Nanobody swaps against an Aliarcobacter cryaerophilus oxidoreductase

The target was an SDR family NAD(P)-dependent oxidoreductase from Aliarcobacter cryaerophilus, possibly a single domain of it.

Target sequence: MSKVVLITGATSGMGEATAKLLSENGYKVYAGCRDKNIEKCDGNINYIYLDVTKTDSIKNAVKKVIDTEGKIDVLLNNAGYVFYQL

Starting nanobody, numbered sequentially along the chain like the target: QVQLVESGGGSVQAGGSLRLSCAASGKTYSIKTFGWFRQAPGKEREGVAALLPAFDIPYYADSVKGRFTVSLDNAKNTVYLQMNSLKPEDTALYYCAASTAYIGKDLGPSSYEYWGQGTQVTVSA

This is the structural model for those sequences.
């Protein structure tokens, strides 16, 4: 079963390169970007809306991936935003 | 490295309510998912609820949806299971569990690394 990765900031140069590399190495990649009009599937990369500055956007993206895949194995915070933790 | 201690179990009549608590200590920053499980006599341990505390995302088994609510108190590092409209079928030993992975719909116990000792809930007809 492929490992599931969610990447923030995935439409930037480095984020996009990381998403492509992970997809080429057999990961199931969900690529988050701030543009609400860019949700598509391209091979093993699923582009989804994710604005790390908005709590509801973060929650919706995480839930969408987990509801579809059952889990997230790796969360790559390429956008550099701090998620709340215990 | 993570310790989980459940409390709040007891006996109630059908239709009653109980709130279970799970106090977490140790390296709690590593926990991505809390789970609640239960095991009735002669049955396999089954998932009841899960919570992703960083995102406040809950998941529930179909048998408890609408009756049970999982929540978090960050200040006390404590996860709660509010159990309403209890039925005799809810009688079980309830366990708190924790995982370092983000787990949602898979309420299976094999995905959880840390476990409490359990607290008994008994619901009489």
């Amino acid at each position: 079963m492929s490992k599931v990765v969610l990447i923030t900031g995935a439409t930037s140069g480095m984020g996009e390169a990381t998403a492509k590399l992970l997809s080429e190495n057999g990961y199931k990649v969900y690529a988050g970007c701030r543009d609400k009009n860019i949700e598509k599937c391209d091979g093993n990369i699923n582009y989804i809306y994710l604005d790390v500055t908005k709590t509801d956007s973060i929650k919706n993206a995480v839930k969408k991936v987990i509801d579809t895949e059952g889990k997230i194995d790796v969360l790559l915070n390429n956008a550099g935003y701090v998620f709340y933790q215990l | 490295q993570v310790q989980l201690v459940e409390s709040g179990g007891g006996s109630v009549q059908a239709g009653g309510s109980l709130r279970l608590s799970c106090a977490a200590s140790g390296k709690t920053y590593s926990i991505k998912t809390f789970g609640w499980f239960r095991q009735a006599p002669g049955k396999e341990r089954e998932g009841v609820a899960a919570l992703l505390p960083a995102f406040d995302i809950p998941y529930y088994a179909d048998s408890v949806k609408g009756r049970f609510t999982v929540s978090l108190d960050n200040a006390k590092n404590t996860v709660y299971l509010q159990m309403n409209s209890l039925k005799p079928e809810d009688t079980a030993l309830y366990y708190c569990a924790a995982s370092t992975a983000y787990i949602g719909k898979d309420l299976g116990p094999s995905s959880y690394e840390y476990w409490g000792q359990g607290t008994q809930v008994t619901v009489s007809a």

All structures and binding effects here are model predictions, and experiments might show something different.

Round 1. For the L52E/F55W variant, predicted binding was far worse than for the starting design. In the binder's CDR2, F55 had nestled against target I58, V62, L75 and F83, while L52 grazed target V62 and I66. The variant had no reliable pose. A charge beside this hydrophobic surface, a larger ring within it, or both may have been responsible.

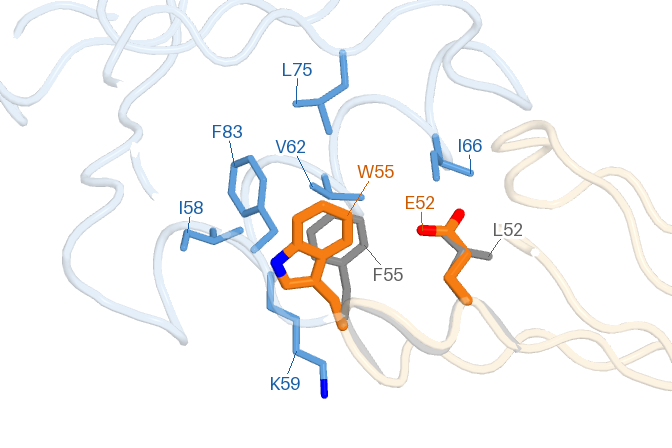
L52E/F55W laid onto the earlier pose near target I58, V62, I66, L75 and F83, with old side chains gray, new ones orange and target residues blue. In every panel, a dashed line is a polar contact in that particular model; the description keeps to bonds found in a majority of the models.

Round 2. After K32R/G104D, predicted affinity was much lower. Binder K32 in CDR1 had only brushed target Q85, whereas G104 in CDR3 made a backbone-to-backbone hydrogen bond with target G70. No dependable pose remained. Glycine permits close approaches and backbone angles that aspartate may not, making G104D the likelier cause.

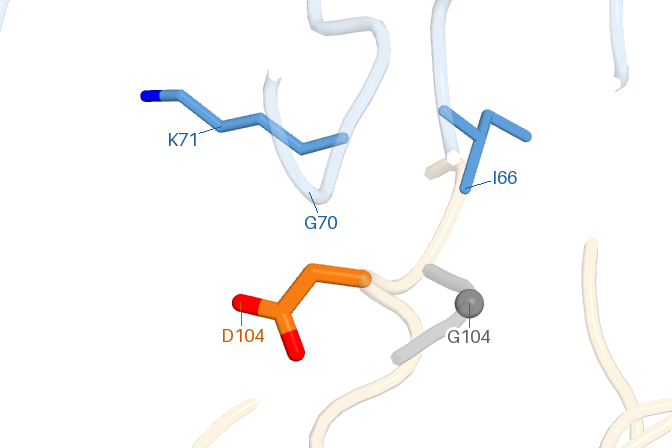
G104D with target I66, G70 and K71.

Round 3. The F34I/F55M pair hurt predicted binding. In CDR1, binder I34 lay against target L86 as F34 had. Binder M55 kept target V62 and F83 and gained a backbone hydrogen bond to target K59, but lost I58 and L75. A flexible methionine apparently covered this patch less fully than the ring.

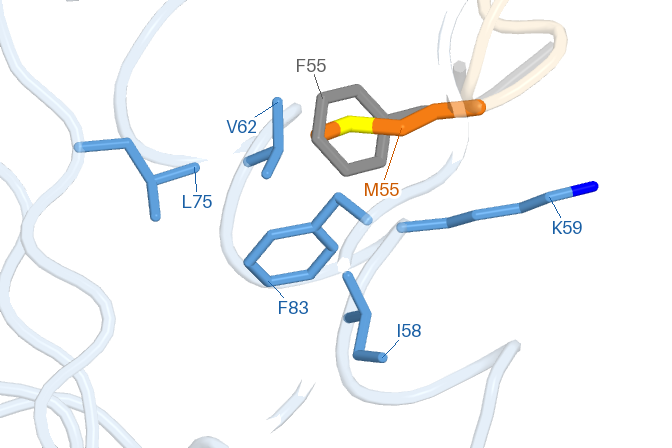
F55M with target I58, K59, V62, L75 and F83.

Round 4. Variant L52N/D106K showed a large loss in predicted affinity. Binder L52 had lightly touched target V62 and I66, and D106 in CDR3 had no steady target contact. The variant could not be placed with confidence. Asparagine may have suited those nonpolar neighbors poorly, or the charge reversal may have disturbed CDR3.

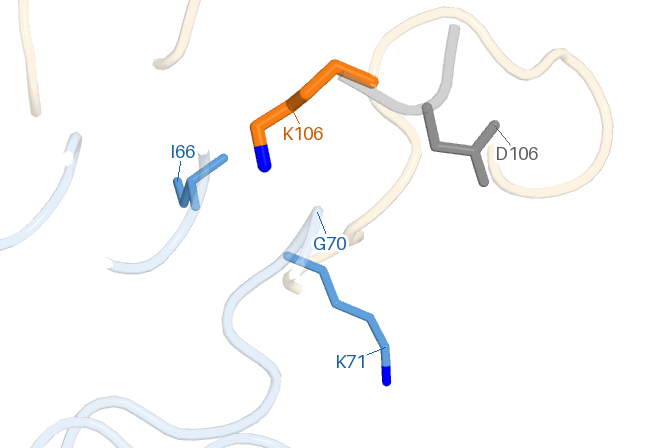
D106K laid onto the earlier pose, with target I66, G70 and K71.

Round 5. Relative to the working design, still the starting sequence, I31N/P53M made the predicted interaction weaker. Binder position 31 in CDR1 had no steady target contact with either residue, and M53 in CDR2 rested on target L86 just as P53 had. The contacts did not explain the loss, though removing proline could have loosened the loop.

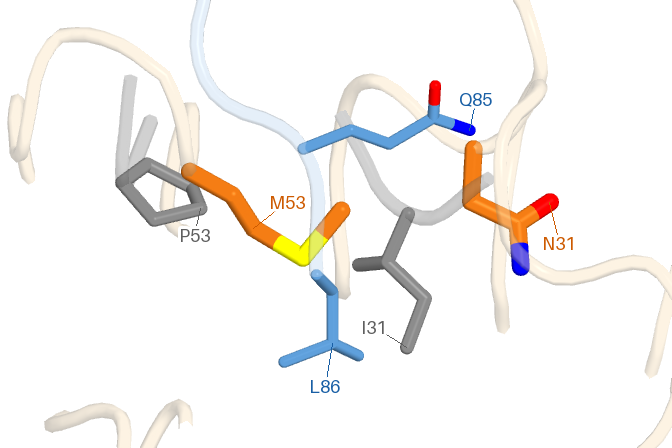
I31N/P53M with target Q85 and L86.

Round 6. For the F34M/I103L variant, predicted binding was better. Binder M34 kept the contact with target L86, and the unchanged binder I31 now packed there too. In CDR3, I103 had skimmed target G70, while L103 lightly reached I66 and K71 as well. A closer hydrophobic fit around target L86 may have helped, but neither swap was tested alone. Both were carried forward into the working design.

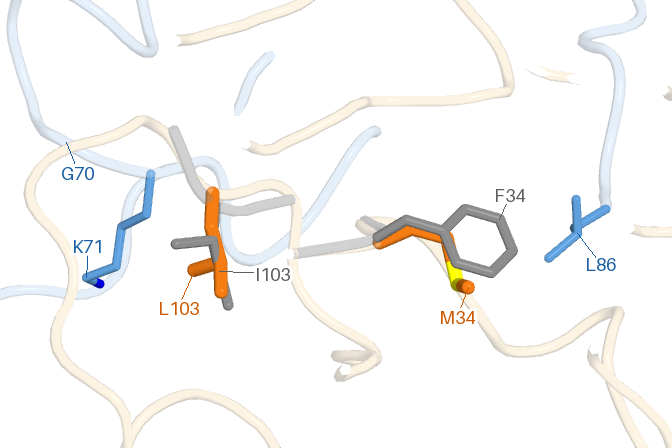
F34M/I103L with target G70, K71 and L86.

Round 7. After Y29F/F55H, predicted affinity fell far below that of the new working design. Binder Y29 in CDR1 had made only glancing contact with target Q85 and L86, while F55 sat in the hydrophobic patch. The pose became uncertain. Histidine kept a ring at 55, but a smaller, more polar one, probably a poor match for target I58, V62, L75 and F83.

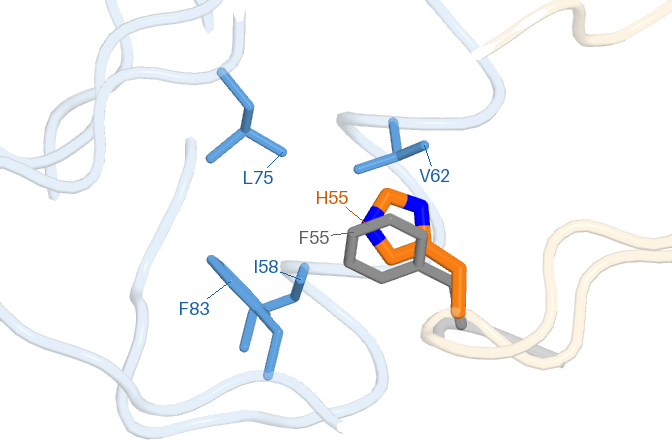
F55H laid onto the earlier pose, with target I58, V62, L75 and F83.

Round 8. The I57Y/A101F pair hurt predicted binding badly. Binder I57 in CDR2 had lain along the target helix at K59, V62 and K63, and A101 in CDR3 had just reached target I72. No convincing pose emerged. Either new aromatic ring could have crowded a site previously occupied by a smaller aliphatic side chain.

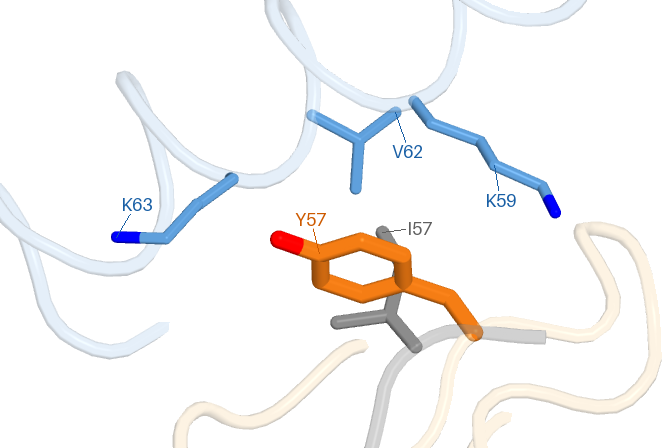
I57Y with target K59, V62 and K63.

Round 9. Variant Y59D/L107Y showed a loss in predicted affinity. Binder Y59 in CDR2 had packed against target I66 and hydrogen-bonded to target D67. D59 did neither, being short and carrying the same charge as D67. In CDR3, Y107 settled against target G70 and K71, which L107 had only grazed, but this apparently did not make up for the lost tyrosine.

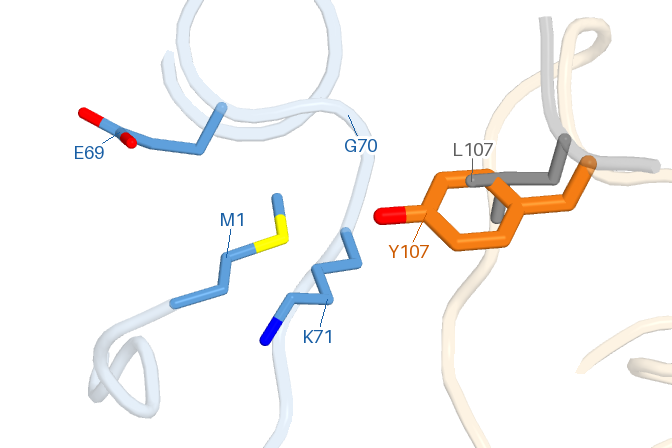
L107Y with target M1, E69, G70 and K71.

Round 10. Relative to the working design, T28L/F55M made the predicted interaction much weaker. Binder T28 in CDR1 had packed on target L86 and hydrogen-bonded to its backbone. L28, lacking a hydroxyl, kept only a faint contact, and binder I31 also lost its packing there. Binder M55 again gained the backbone bond to target K59 while giving up I58 and L75. Thinner contact at both sites plausibly explained the size of the drop.

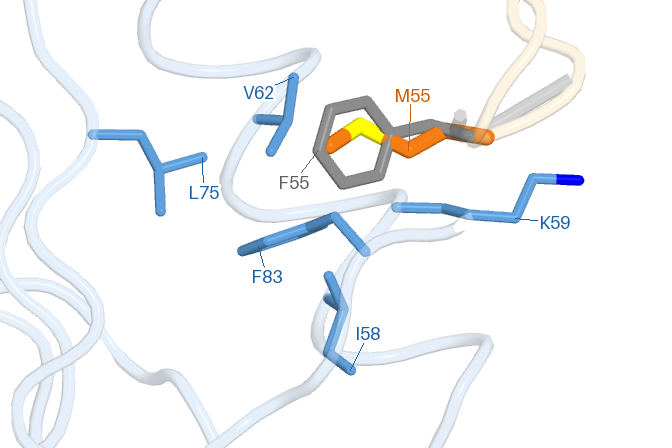
F55M with target I58, K59, V62, L75 and F83.

Round 11. For the F55K/Y102A variant, predicted binding was far worse. Binder Y102 in CDR3 had covered target I72 and L75 and made a backbone-to-backbone hydrogen bond with I72. No reliable pose survived. The swaps removed both aromatic rings from around target L75 and introduced a charge at the hydrophobic patch, so either could have been costly.

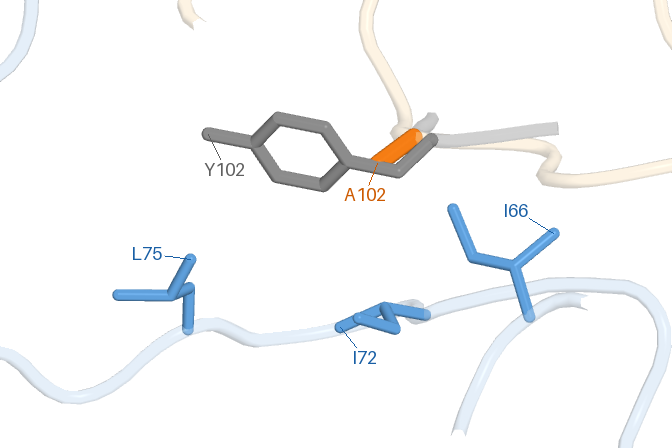
Y102A laid onto the earlier pose, with target I66, I72 and L75.

Round 12. After F55H/L107V, predicted affinity was much lower. Binder F55 had been well seated in its patch, whereas L107 had only brushed target G70 and K71. As in round 7, the model could not settle on a pose. The same result with a different partner swap strengthened the suspicion that histidine suited position 55 poorly.

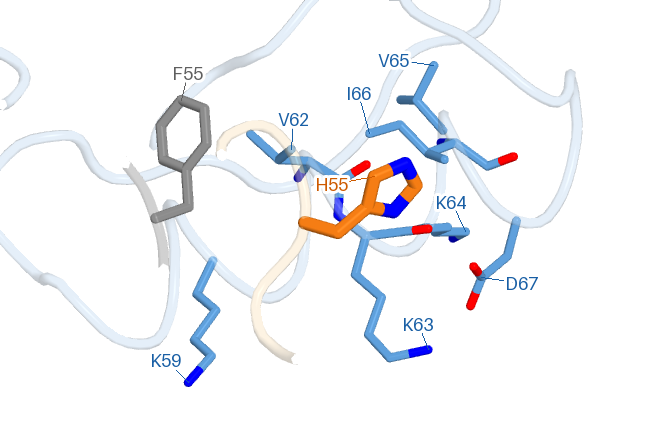
F55H with the target stretch from K59 to D67, including V62, K63 and I66.

Round 13. The A54P/F55I pair hurt predicted binding severely. Binder A54 in CDR2 had lightly touched target F83 and Y84, next to the patch held by F55. The variant had no trustworthy pose. Isoleucine was hydrophobic but lacked the ring's reach and flat face, and a second proline directly after binder P53 may have distorted the loop.

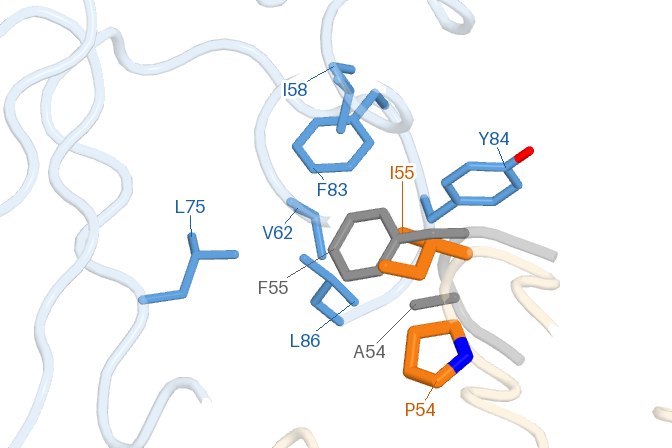
A54P/F55I with target I58, V62, L75, F83, Y84 and L86.

Round 14. Variant L52G/D56N showed a large loss in predicted affinity. In the working design, binder L52 rested on target I66, and D56 in CDR2 made a backbone hydrogen bond to target K59. The variant's placement was uncertain. Asparagine could in principle have kept that bond, so the missing leucine seemed the stronger suspect, although losing a negative charge near K59 might also have mattered.

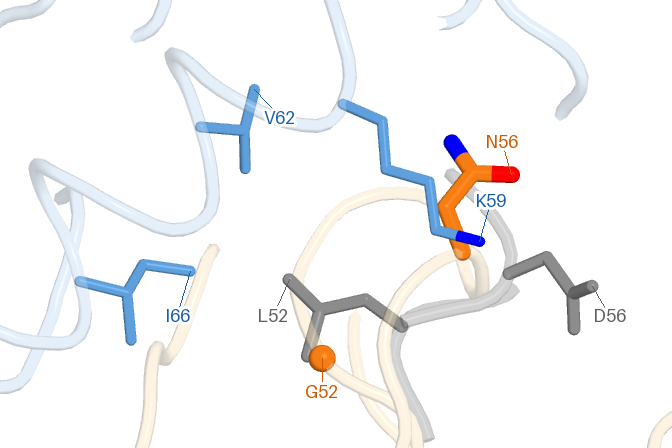
L52G/D56N laid onto the earlier pose, with target K59, V62 and I66.

Round 15. Relative to the working design, A101S/G104S made the predicted interaction far weaker. Binder A101 had grazed target I72, and G104 had bonded to the backbone of target G70. No dependable pose was found. Together with round 2, this suggested that even a small side chain at 104 was disruptive, though a polar serine at 101 could have contributed.

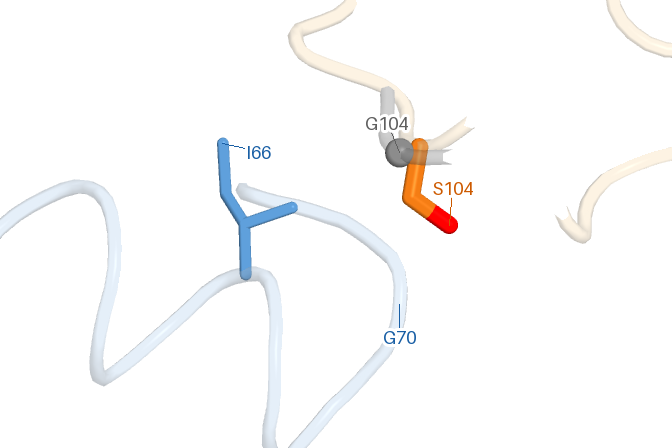
G104S with target I66 and G70.

Round 16. For the A101I/S111D variant, predicted binding was better. Where binder A101 had only skimmed target I72, I101 packed against target D73. Binder position 111, also in CDR3, had no steady target contact before or after. The added packing was the more direct explanation, but an indirect effect of D111 could not be excluded. Both swaps were kept.

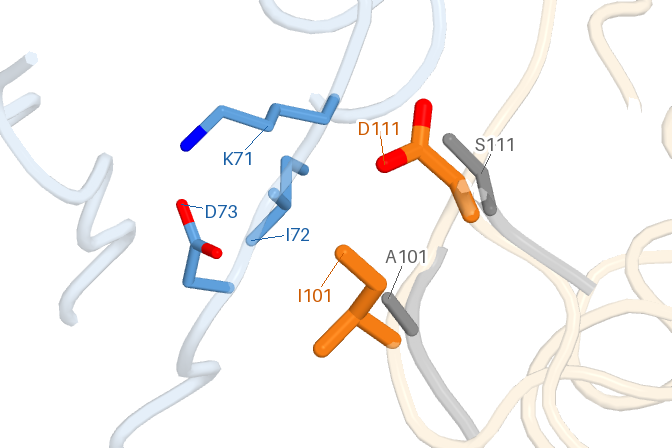
A101I/S111D with target K71, I72 and D73.

The best design overall carried F34M/A101I/I103L/S111D. It was predicted to bind far better than the starting nanobody, with moderate confidence in the modelled interface.

Final sequence: QVQLVESGGGSVQAGGSLRLSCAASGKTYSIKTMGWFRQAPGKEREGVAALLPAFDIPYYADSVKGRFTVSLDNAKNTVYLQMNSLKPEDTALYYCAASTIYLGKDLGPSDYEYWGQGTQVTVSA

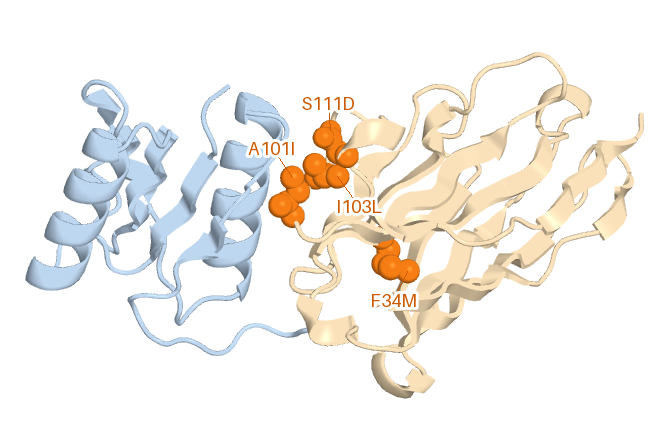
The whole final complex, with the target pale blue, the binder pale orange and side chains that differ from the start as orange spheres.

Because every round paired two swaps, the preferences at single positions remained inferences. The predictions most consistently favored phenylalanine at binder 55, against target I58, V62, L75 and F83; every variant with tryptophan, methionine, histidine, lysine or isoleucine there fared worse. Along the target helix, they favored aliphatic binder L52 and I57, plus Y59 to cover target I66 and hydrogen-bond to D67.

In the binder's CDR3, the predictions favored Y102 for its packing on target I72 and L75 and its backbone bond to I72, with isoleucine at 101 against target D73. They also favored keeping glycine at 104, although its bond to target G70 was not evident in the final model. Target L86 was best served by a nonpolar cluster of binder I31, M34, P53 and framework L72, while framework N74 lay against target Y84.

The changes to avoid, by these predictions, were replacing binder F55, putting polar residues or glycine at 52, shortening Y59 or Y102, and adding a side chain at 104. The favored designs left those positions intact and adjusted the hydrophobic side chains around them.